Student: The target is a head-tail adaptor protein from Actinomycetes, with this sequence: MSTIPRWALVHRVVIEPYEGEGATGAVYAAPVPGVRALVEAKTRYLRSADGHRTVSDTTVYMLPGTNVPARSRLTLPGGRKVIAMAIADHTAPGLPTPDHLEAVCA

The starting minibinder is: NNNDEEEERDRYLVRFLKLLIDAAAYRAREIARRQGKASDSKLKRKLFLKSIKDLEKFIPKASKKVQKEVEKHIKKVLASLQ

Backbone model:
């Protein structure tokens, strides 16, 4: 019992895993519907690798090992699509939190 | 420095645990509603406390400050399950 409990994952999202850039923009794998998640509406301020400031308005918490690389597209409850700007893997031994994957989206 | 990193880790932990506590209450209300028992405070509180039991092993790993804040939030949310 060291992972985020399934009962806490009260939302369902669709994930389109990022596969890279094509001629007309991002290329995604086939959509994966019904992915269990916990969705938090929260404004966060981020700095991208190139120094640009960006704003995230949504964080999505999921089971460790969910296939959701950075730049993946997620469809939230209600149908709004967001992009995972950063992915954090909270699974190192000794961390005080249950193991989980954090996607910072906008 | 280490103090800034520790404070950020504590803030994340408090936020994360509060989100799980809120999710437990949301789930309790949904289960009660689906059973036609939306007004059953005793059922909702029982379901909530069972979920909170799953979190008990993570709370002692936190600083005393985080433990107090999380326990305060549990009491607040439990009281709201009328």

Tutor: All structures and effects on binding here are computed estimates, untested by experiment.

Student: The binder's A24 touches target W7, and its F58 lies against target S2, T97 and P98. Is it true that A24G with F58Y would leave binding unaffected?

Tutor: Yes, predicted binding is essentially unaffected. G24 only grazes W7, while Y58 keeps T97 and P98 and hydrogen bonds to the backbone of target M1. A small loss and gain may cancel. The starting design remains the best so far.

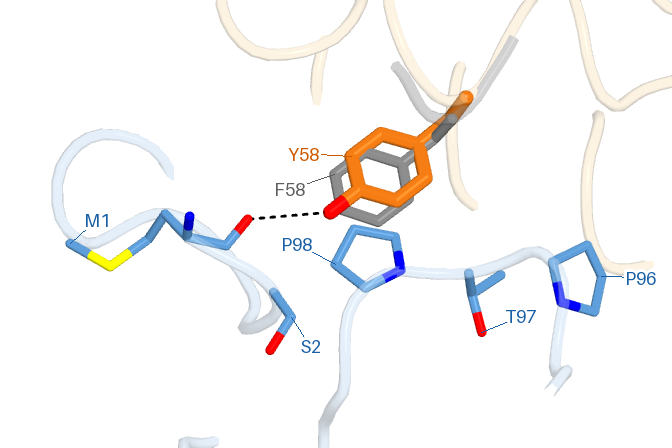
F58Y near target M1, T97 and P98, with the old side chain gray, the new one orange and target residues blue. Each close-up shows one of several predicted models, with close polar atoms joined by dashes; the text goes by what most predictions agree on, which may be fewer bonds.

Student: Binder F16 nestles among target I4, Y61, T97, P98 and H100, and binder L20 touches I4. How do F16Q and L20V alter recognition?

Tutor: Predicted recognition worsens greatly. Q16 keeps only H100, with a hydrogen bond, V20 shifts to target W7, and binder Y12 loses H100 and E102. Smaller side chains probably leave this largely nonpolar patch underfilled, though either mutation could be responsible.

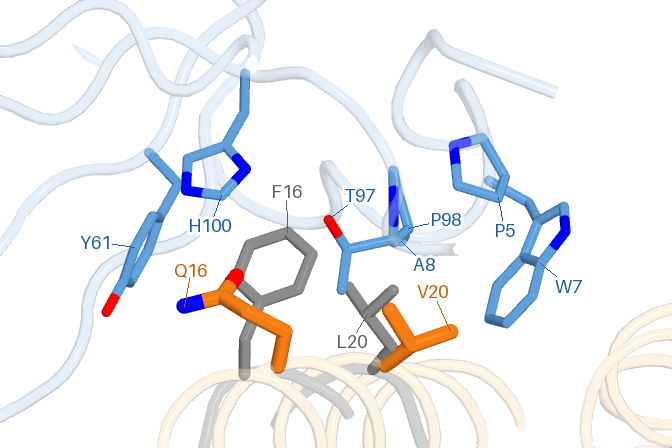
F16Q and L20V with target W7, Y61, P98 and H100.

Student: Binder S51 and D54 both touch target W7, D54 with a hydrogen bond. Is S51D with D54P deleterious?

Tutor: Yes, strongly so in the prediction. D51 still meets W7, but P54 touches target M1 instead, the hydrogen bond is gone, and binder L55 loses W7. Proline may distort the second helix, and a charge at 51 may suit the tryptophan poorly.

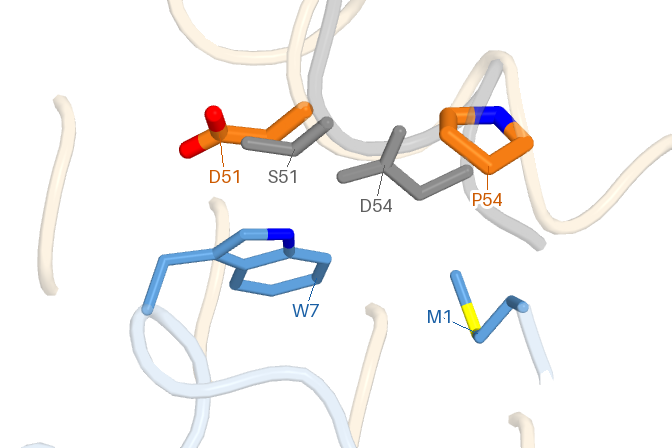
D54P and S51D with target M1 and W7.

Student: Binder D4 and Q82 have no steady contact with the target. Is D4E with Q82N a neutral change?

Tutor: Yes, it is predicted to be neutral. The new residues make no lasting contact either, as one might expect of conservative swaps at the ends of the chain.

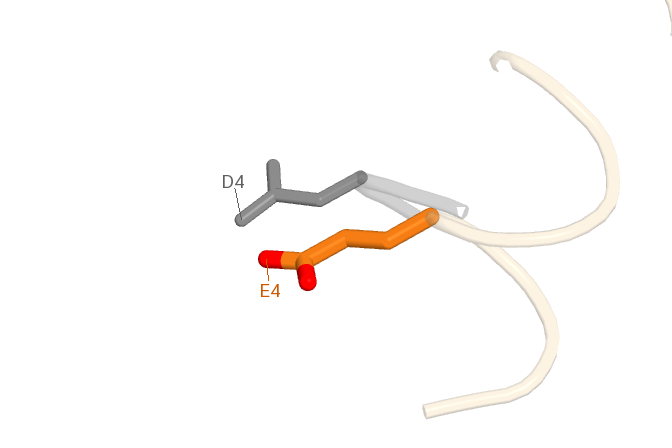
D4E, with no target residue close enough to draw.

Student: Binder L13 rests on target P96 and T97, and S51 on target W7. Could L13W with S51L weaken the interaction?

Tutor: Unlikely; modelled binding stays similar. W13 and L51 keep the same partners. Binder L17 gains T97, L20 gains P98, and R27 hydrogen bonds to the W7 backbone, but F16 loses P98, and D54 and L55 pack less against W7. The extra bulk seems merely to redistribute contacts.

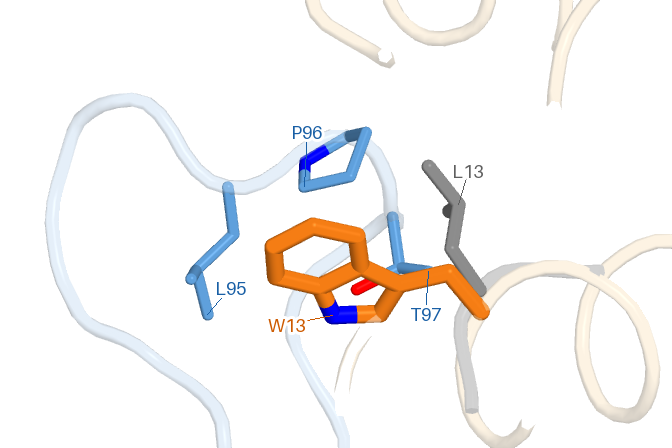
L13W beside target L95, P96 and T97.

Student: Binder Y12 hydrogen bonds to target H90 and H100 and touches T97 and E102, while binder K61 brushes target P96. Is it true that Y12I with K61R would leave binding unaffected?

Tutor: Yes, the prediction hardly moves. I12 gives up those bonds and touches P96, and R61 only skims L95 and P96. A new hydrogen bond from binder R9 to the backbone of target G94 may help compensate.

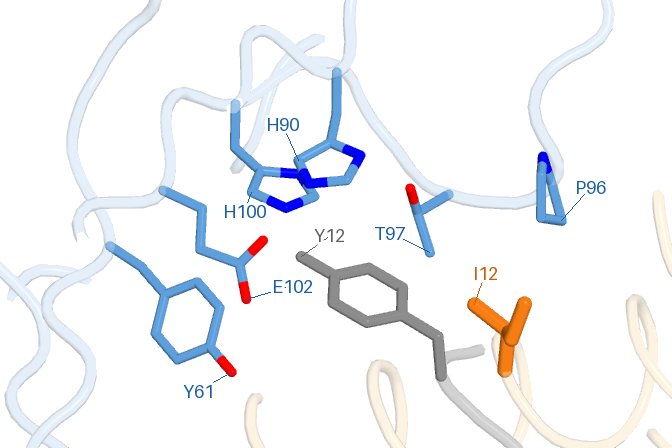
Y12I with target H90, P96, H100 and E102.

Student: Binder L20 touches target I4, and A24 touches target W7. How do L20Y and A24M alter recognition?

Tutor: It is predicted to become much worse. The binder shifts, putting Y20 against target W7, A8 and V10 and M24 against V10, while binder Y12 loses H90 and E102. The larger pair probably cannot fit where the first helix originally sat.

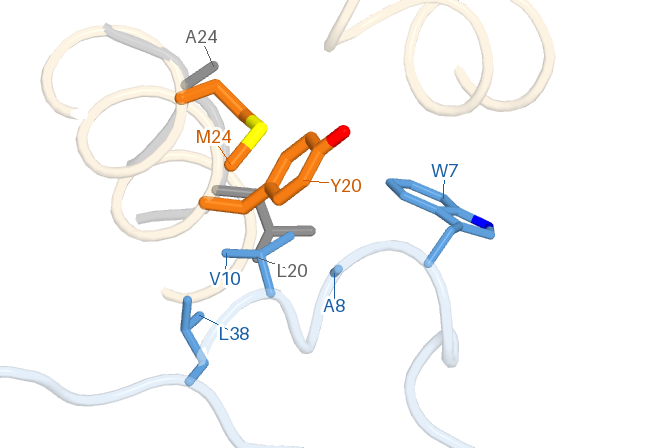
L20Y and A24M with target W7, A8, V10 and L38, the old binder laid onto the new pose.

Student: Binder L19 lies against target E40 and Y61, next to L20 on target I4. Is L19E with L20P deleterious?

Tutor: Yes, predicted binding falls sharply. No reliable bound arrangement emerges, so the explanation rests on general chemistry: proline disrupts a helix, and E19 would bring a negative charge toward target E40.

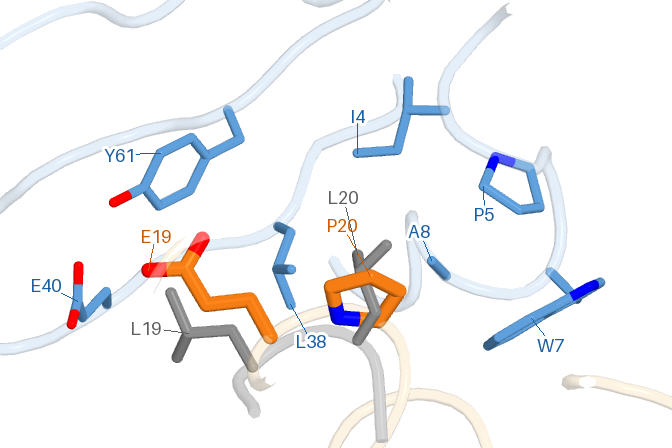
L20P and L19E laid onto the earlier design's pose, near target I4, E40 and Y61.

Student: Back to binder L20 and A24, on target I4 and W7. Is L20F with A24V neutral?

Tutor: No, it is computed to be highly detrimental. The binder cannot be placed with confidence. Both residues stay hydrophobic but grow, so crowding is plausible, and valine is also less suited to a helix than alanine.

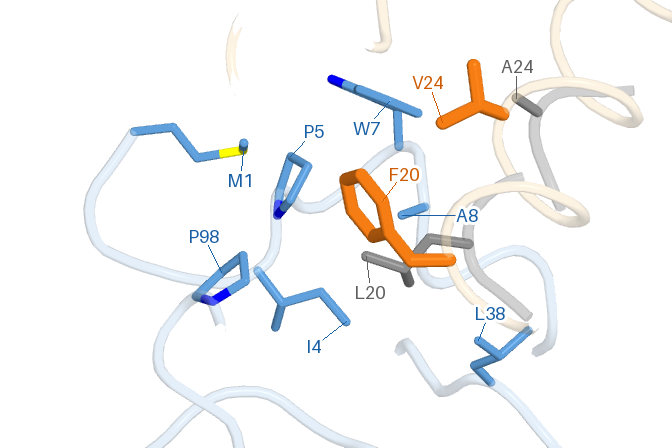
L20F and A24V near target I4, W7 and A8.

Student: Binder Y12 bonds to target H90 and H100, and A23 touches target A8. Could Y12L with A23Y weaken the interaction?

Tutor: Yes, it is expected to weaken it greatly. L12 only grazes target R44, and Y23 reaches target V10 and L38 while binder Y26 loses V10. Since the mutant with I12 holds up, I suspect the bulk at 23, though this pair cannot settle it.

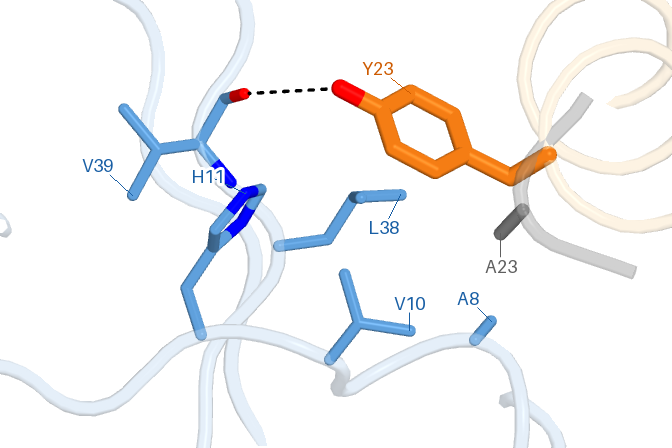
A23Y with target A8, V10 and L38.

Student: Binder L19 meets target E40 and Y61, and A23 meets target A8. Is it true that L19H with A23D would leave binding unaffected?

Tutor: No, predicted binding drops steeply. The placement is too uncertain to read contacts from. Burying aspartate against nonpolar A8 could be costly, but histidine may contribute too.

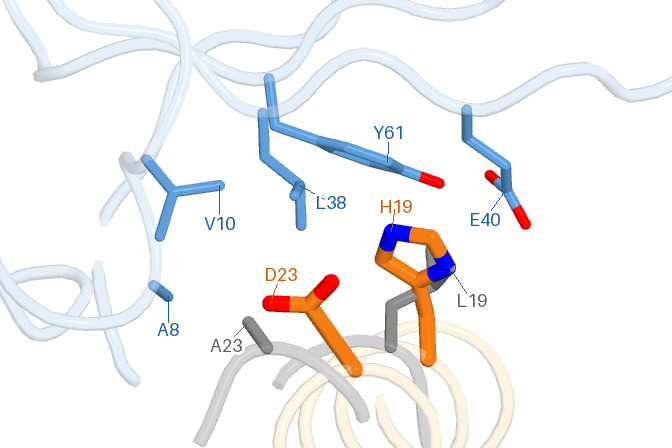
L19H and A23D near target A8, L38, E40 and Y61.

Student: Binder F16 spans target I4, Y61, T97, P98 and H100, and A24 touches target W7. How do F16M and A24M alter recognition?

Tutor: Modelled recognition deteriorates badly. M16 keeps only Y61 and H100, and M24 still meets W7, which binder L55 loses. A flexible chain probably fills the site less well than a ring, and the larger residue at 24 may add to the cost.

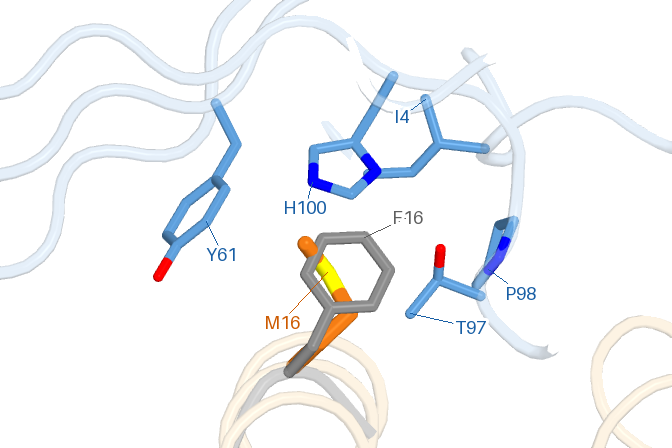
F16M among target I4, Y61, T97, P98 and H100.

Student: Binder L13 lies on target P96 and T97, and S51 on target W7. Is L13F with S51M deleterious?

Tutor: No, it is predicted to be advantageous, and both mutations enter the best design so far. F13 adds target L95 to its partners, and M51 lies against W7. The surrounding contacts shift as they do with L13W and S51L, so they don't explain the gain. Wider coverage by F13 or a better fit of flexible methionine against the tryptophan might.

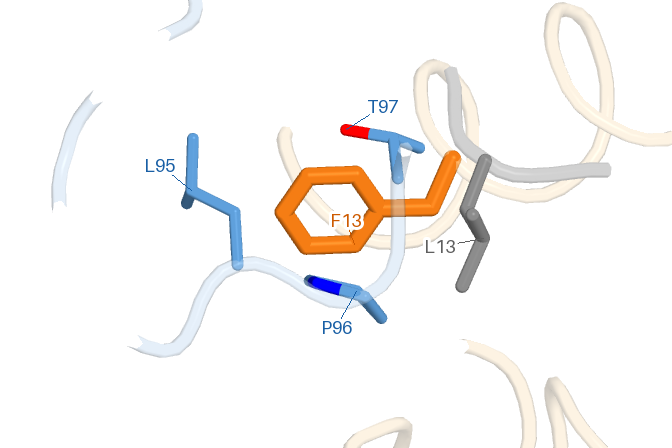
L13F against target L95, P96 and T97.

Student: In that design, binder F13 covers target L95, P96 and T97, and L19 touches target E40 and Y61. Is F13N with L19N neutral?

Tutor: No, the prediction is beneficial, making N13, N19 and M51 the best design so far. N13 touches only P96, while N19 hydrogen bonds to E40. An amide plausibly suits that carboxylate better than leucine does. Neither mutation is tested alone, but a ring at 13 appears dispensable.

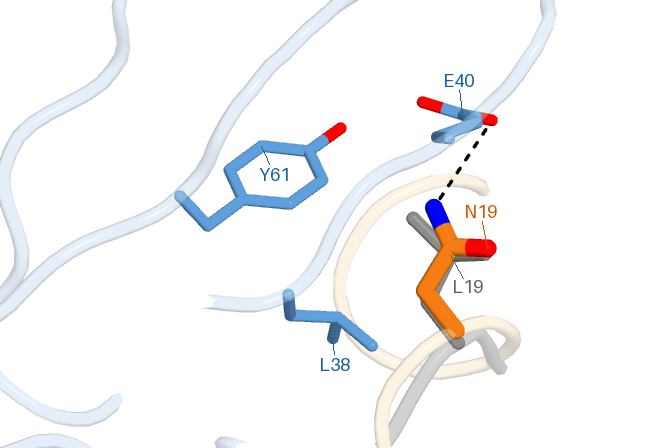
L19N with target L38, E40 and Y61.

Student: Binder Y12 now touches target Y61 and E102 and bonds to H90 and H100. Binder R27 bonds to the backbone of target W7, touches W7 and V10, and sits near R36. Could Y12S with R27V weaken the interaction?

Tutor: Unlikely; predicted binding stays similar, and neither is kept. Both new residues make only glancing contact, and binder R15 loses its salt bridge to target E40. Removing repulsion between R27 and target R36 may compensate, but the contacts don't fully explain this tolerance.

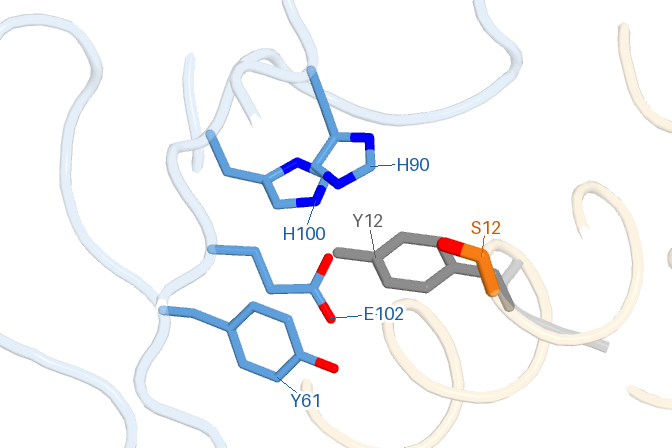
Y12S with target Y61, H90, H100 and E102.

Student: Binder N13 touches target P96, and L20 touches target I4 and P98. Is it true that N13R with L20F would leave binding unaffected?

Tutor: No, computed binding drops a long way. R13 keeps P96, and F20 adds target P5, W7 and A8, so more contact need not mean a better fit. Every mutant that replaces L20 fares badly, which suggests a site shaped for leucine, although each carries another mutation.

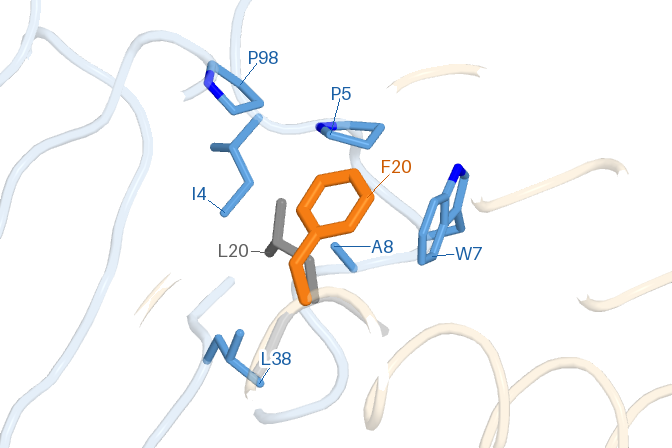
L20F among target I4, P5, W7, A8 and P98.

Student: Binder L17 touches target T97, and R27 meets target W7 and V10 near R36. How do L17F and R27V alter recognition?

Tutor: Predicted recognition is about the same, so the best design so far stands. F17 adds target P98, which binder L20 loses. V27 gives up the backbone hydrogen bond but also the charge near R36. These look like even trades.

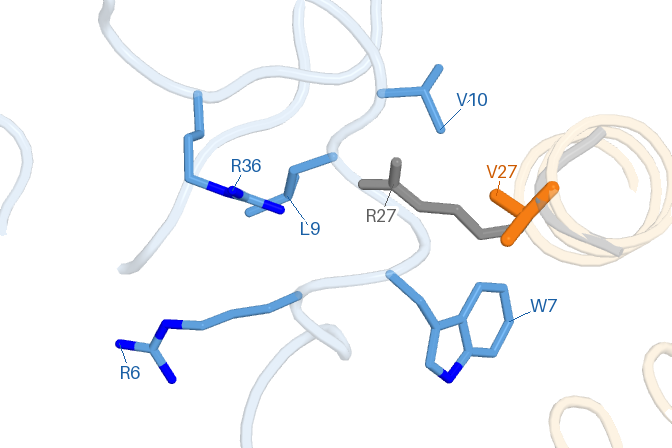
R27V with target W7, V10 and R36.

Student: Binder Y12 bonds to target H90 and H100 and touches Y61 and E102, while K57 skims target M1 and S2. Is Y12F with K57M deleterious?

Tutor: Yes, severely so in the prediction. F12 still touches both histidines, without hydrogen bonds, and M57 just brushes M1. Lost bonds cannot be the whole story, since the I12 and S12 mutants hold up. A ring with no hydroxyl may suit this polar site poorly, or K57M may be costly.

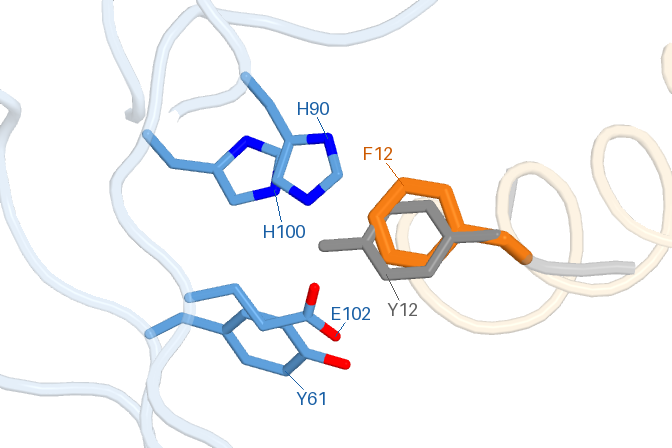
Y12F with target Y61, H90, H100 and E102.

Student: Binder Y12 hydrogen bonds to target H90 and H100, and N19 to target E40. Is Y12R with N19I neutral?

Tutor: No, it is predicted to be detrimental. R12 keeps bonds to both histidines and forms a salt bridge with target E102. I19 touches target L38, E40 and Y61 but cannot hydrogen bond, and binder F16 loses target I4. The result fits a preference for asparagine at 19, without proving it.

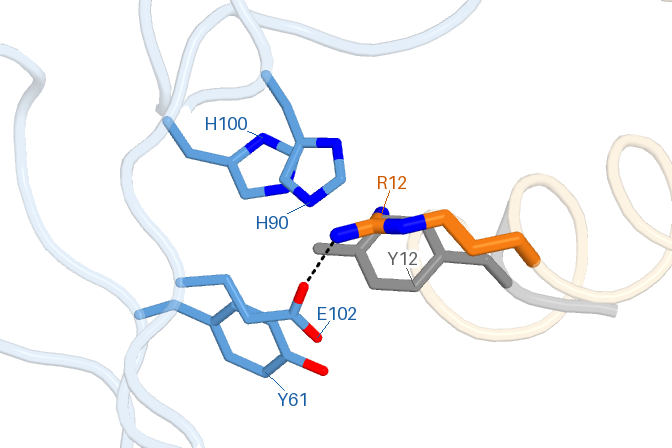
Y12R with target Y61, H90, H100 and E102.

Student: Which design is best overall?

Tutor: The one carrying L13N, L19N and S51M, which has a confidently modelled interface and better predicted binding than the start: NNNDEEEERDRYNVRFLKNLIDAAAYRAREIARRQGKASDSKLKRKLFLKMIKDLEKFIPKASKKVQKEVEKHIKKVLASLQ

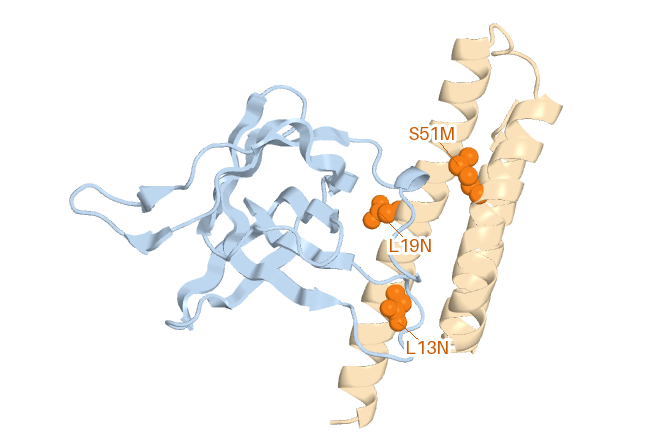
The final complex, with the target pale blue, the binder pale orange and side chains that differ from the start as orange spheres.

Student: What does this target want from a binder?

Tutor: The predictions favor a close-fitting nonpolar face on the first helix, with binder F16 among target I4, Y61, T97 and H100, L20 against I4 and P98, and small residues at 23 and 24 facing A8 and W7. From the second helix, binder M51 and D54 meet target W7, and F58 covers P96 to P98.

Beside that core they favor polar partners, with binder N19 and R15 at target E40. Binder Y12 suits target H90 and H100, although some replacements are tolerated, and positions 13, 17 and 27 allow variety.

Because the mutations come in pairs, the warnings are inferences. The predictions argue against resizing L20, removing the ring at 16, enlarging 23 or 24, putting acidic residues at 19, 23 or 51, and placing proline in either helix.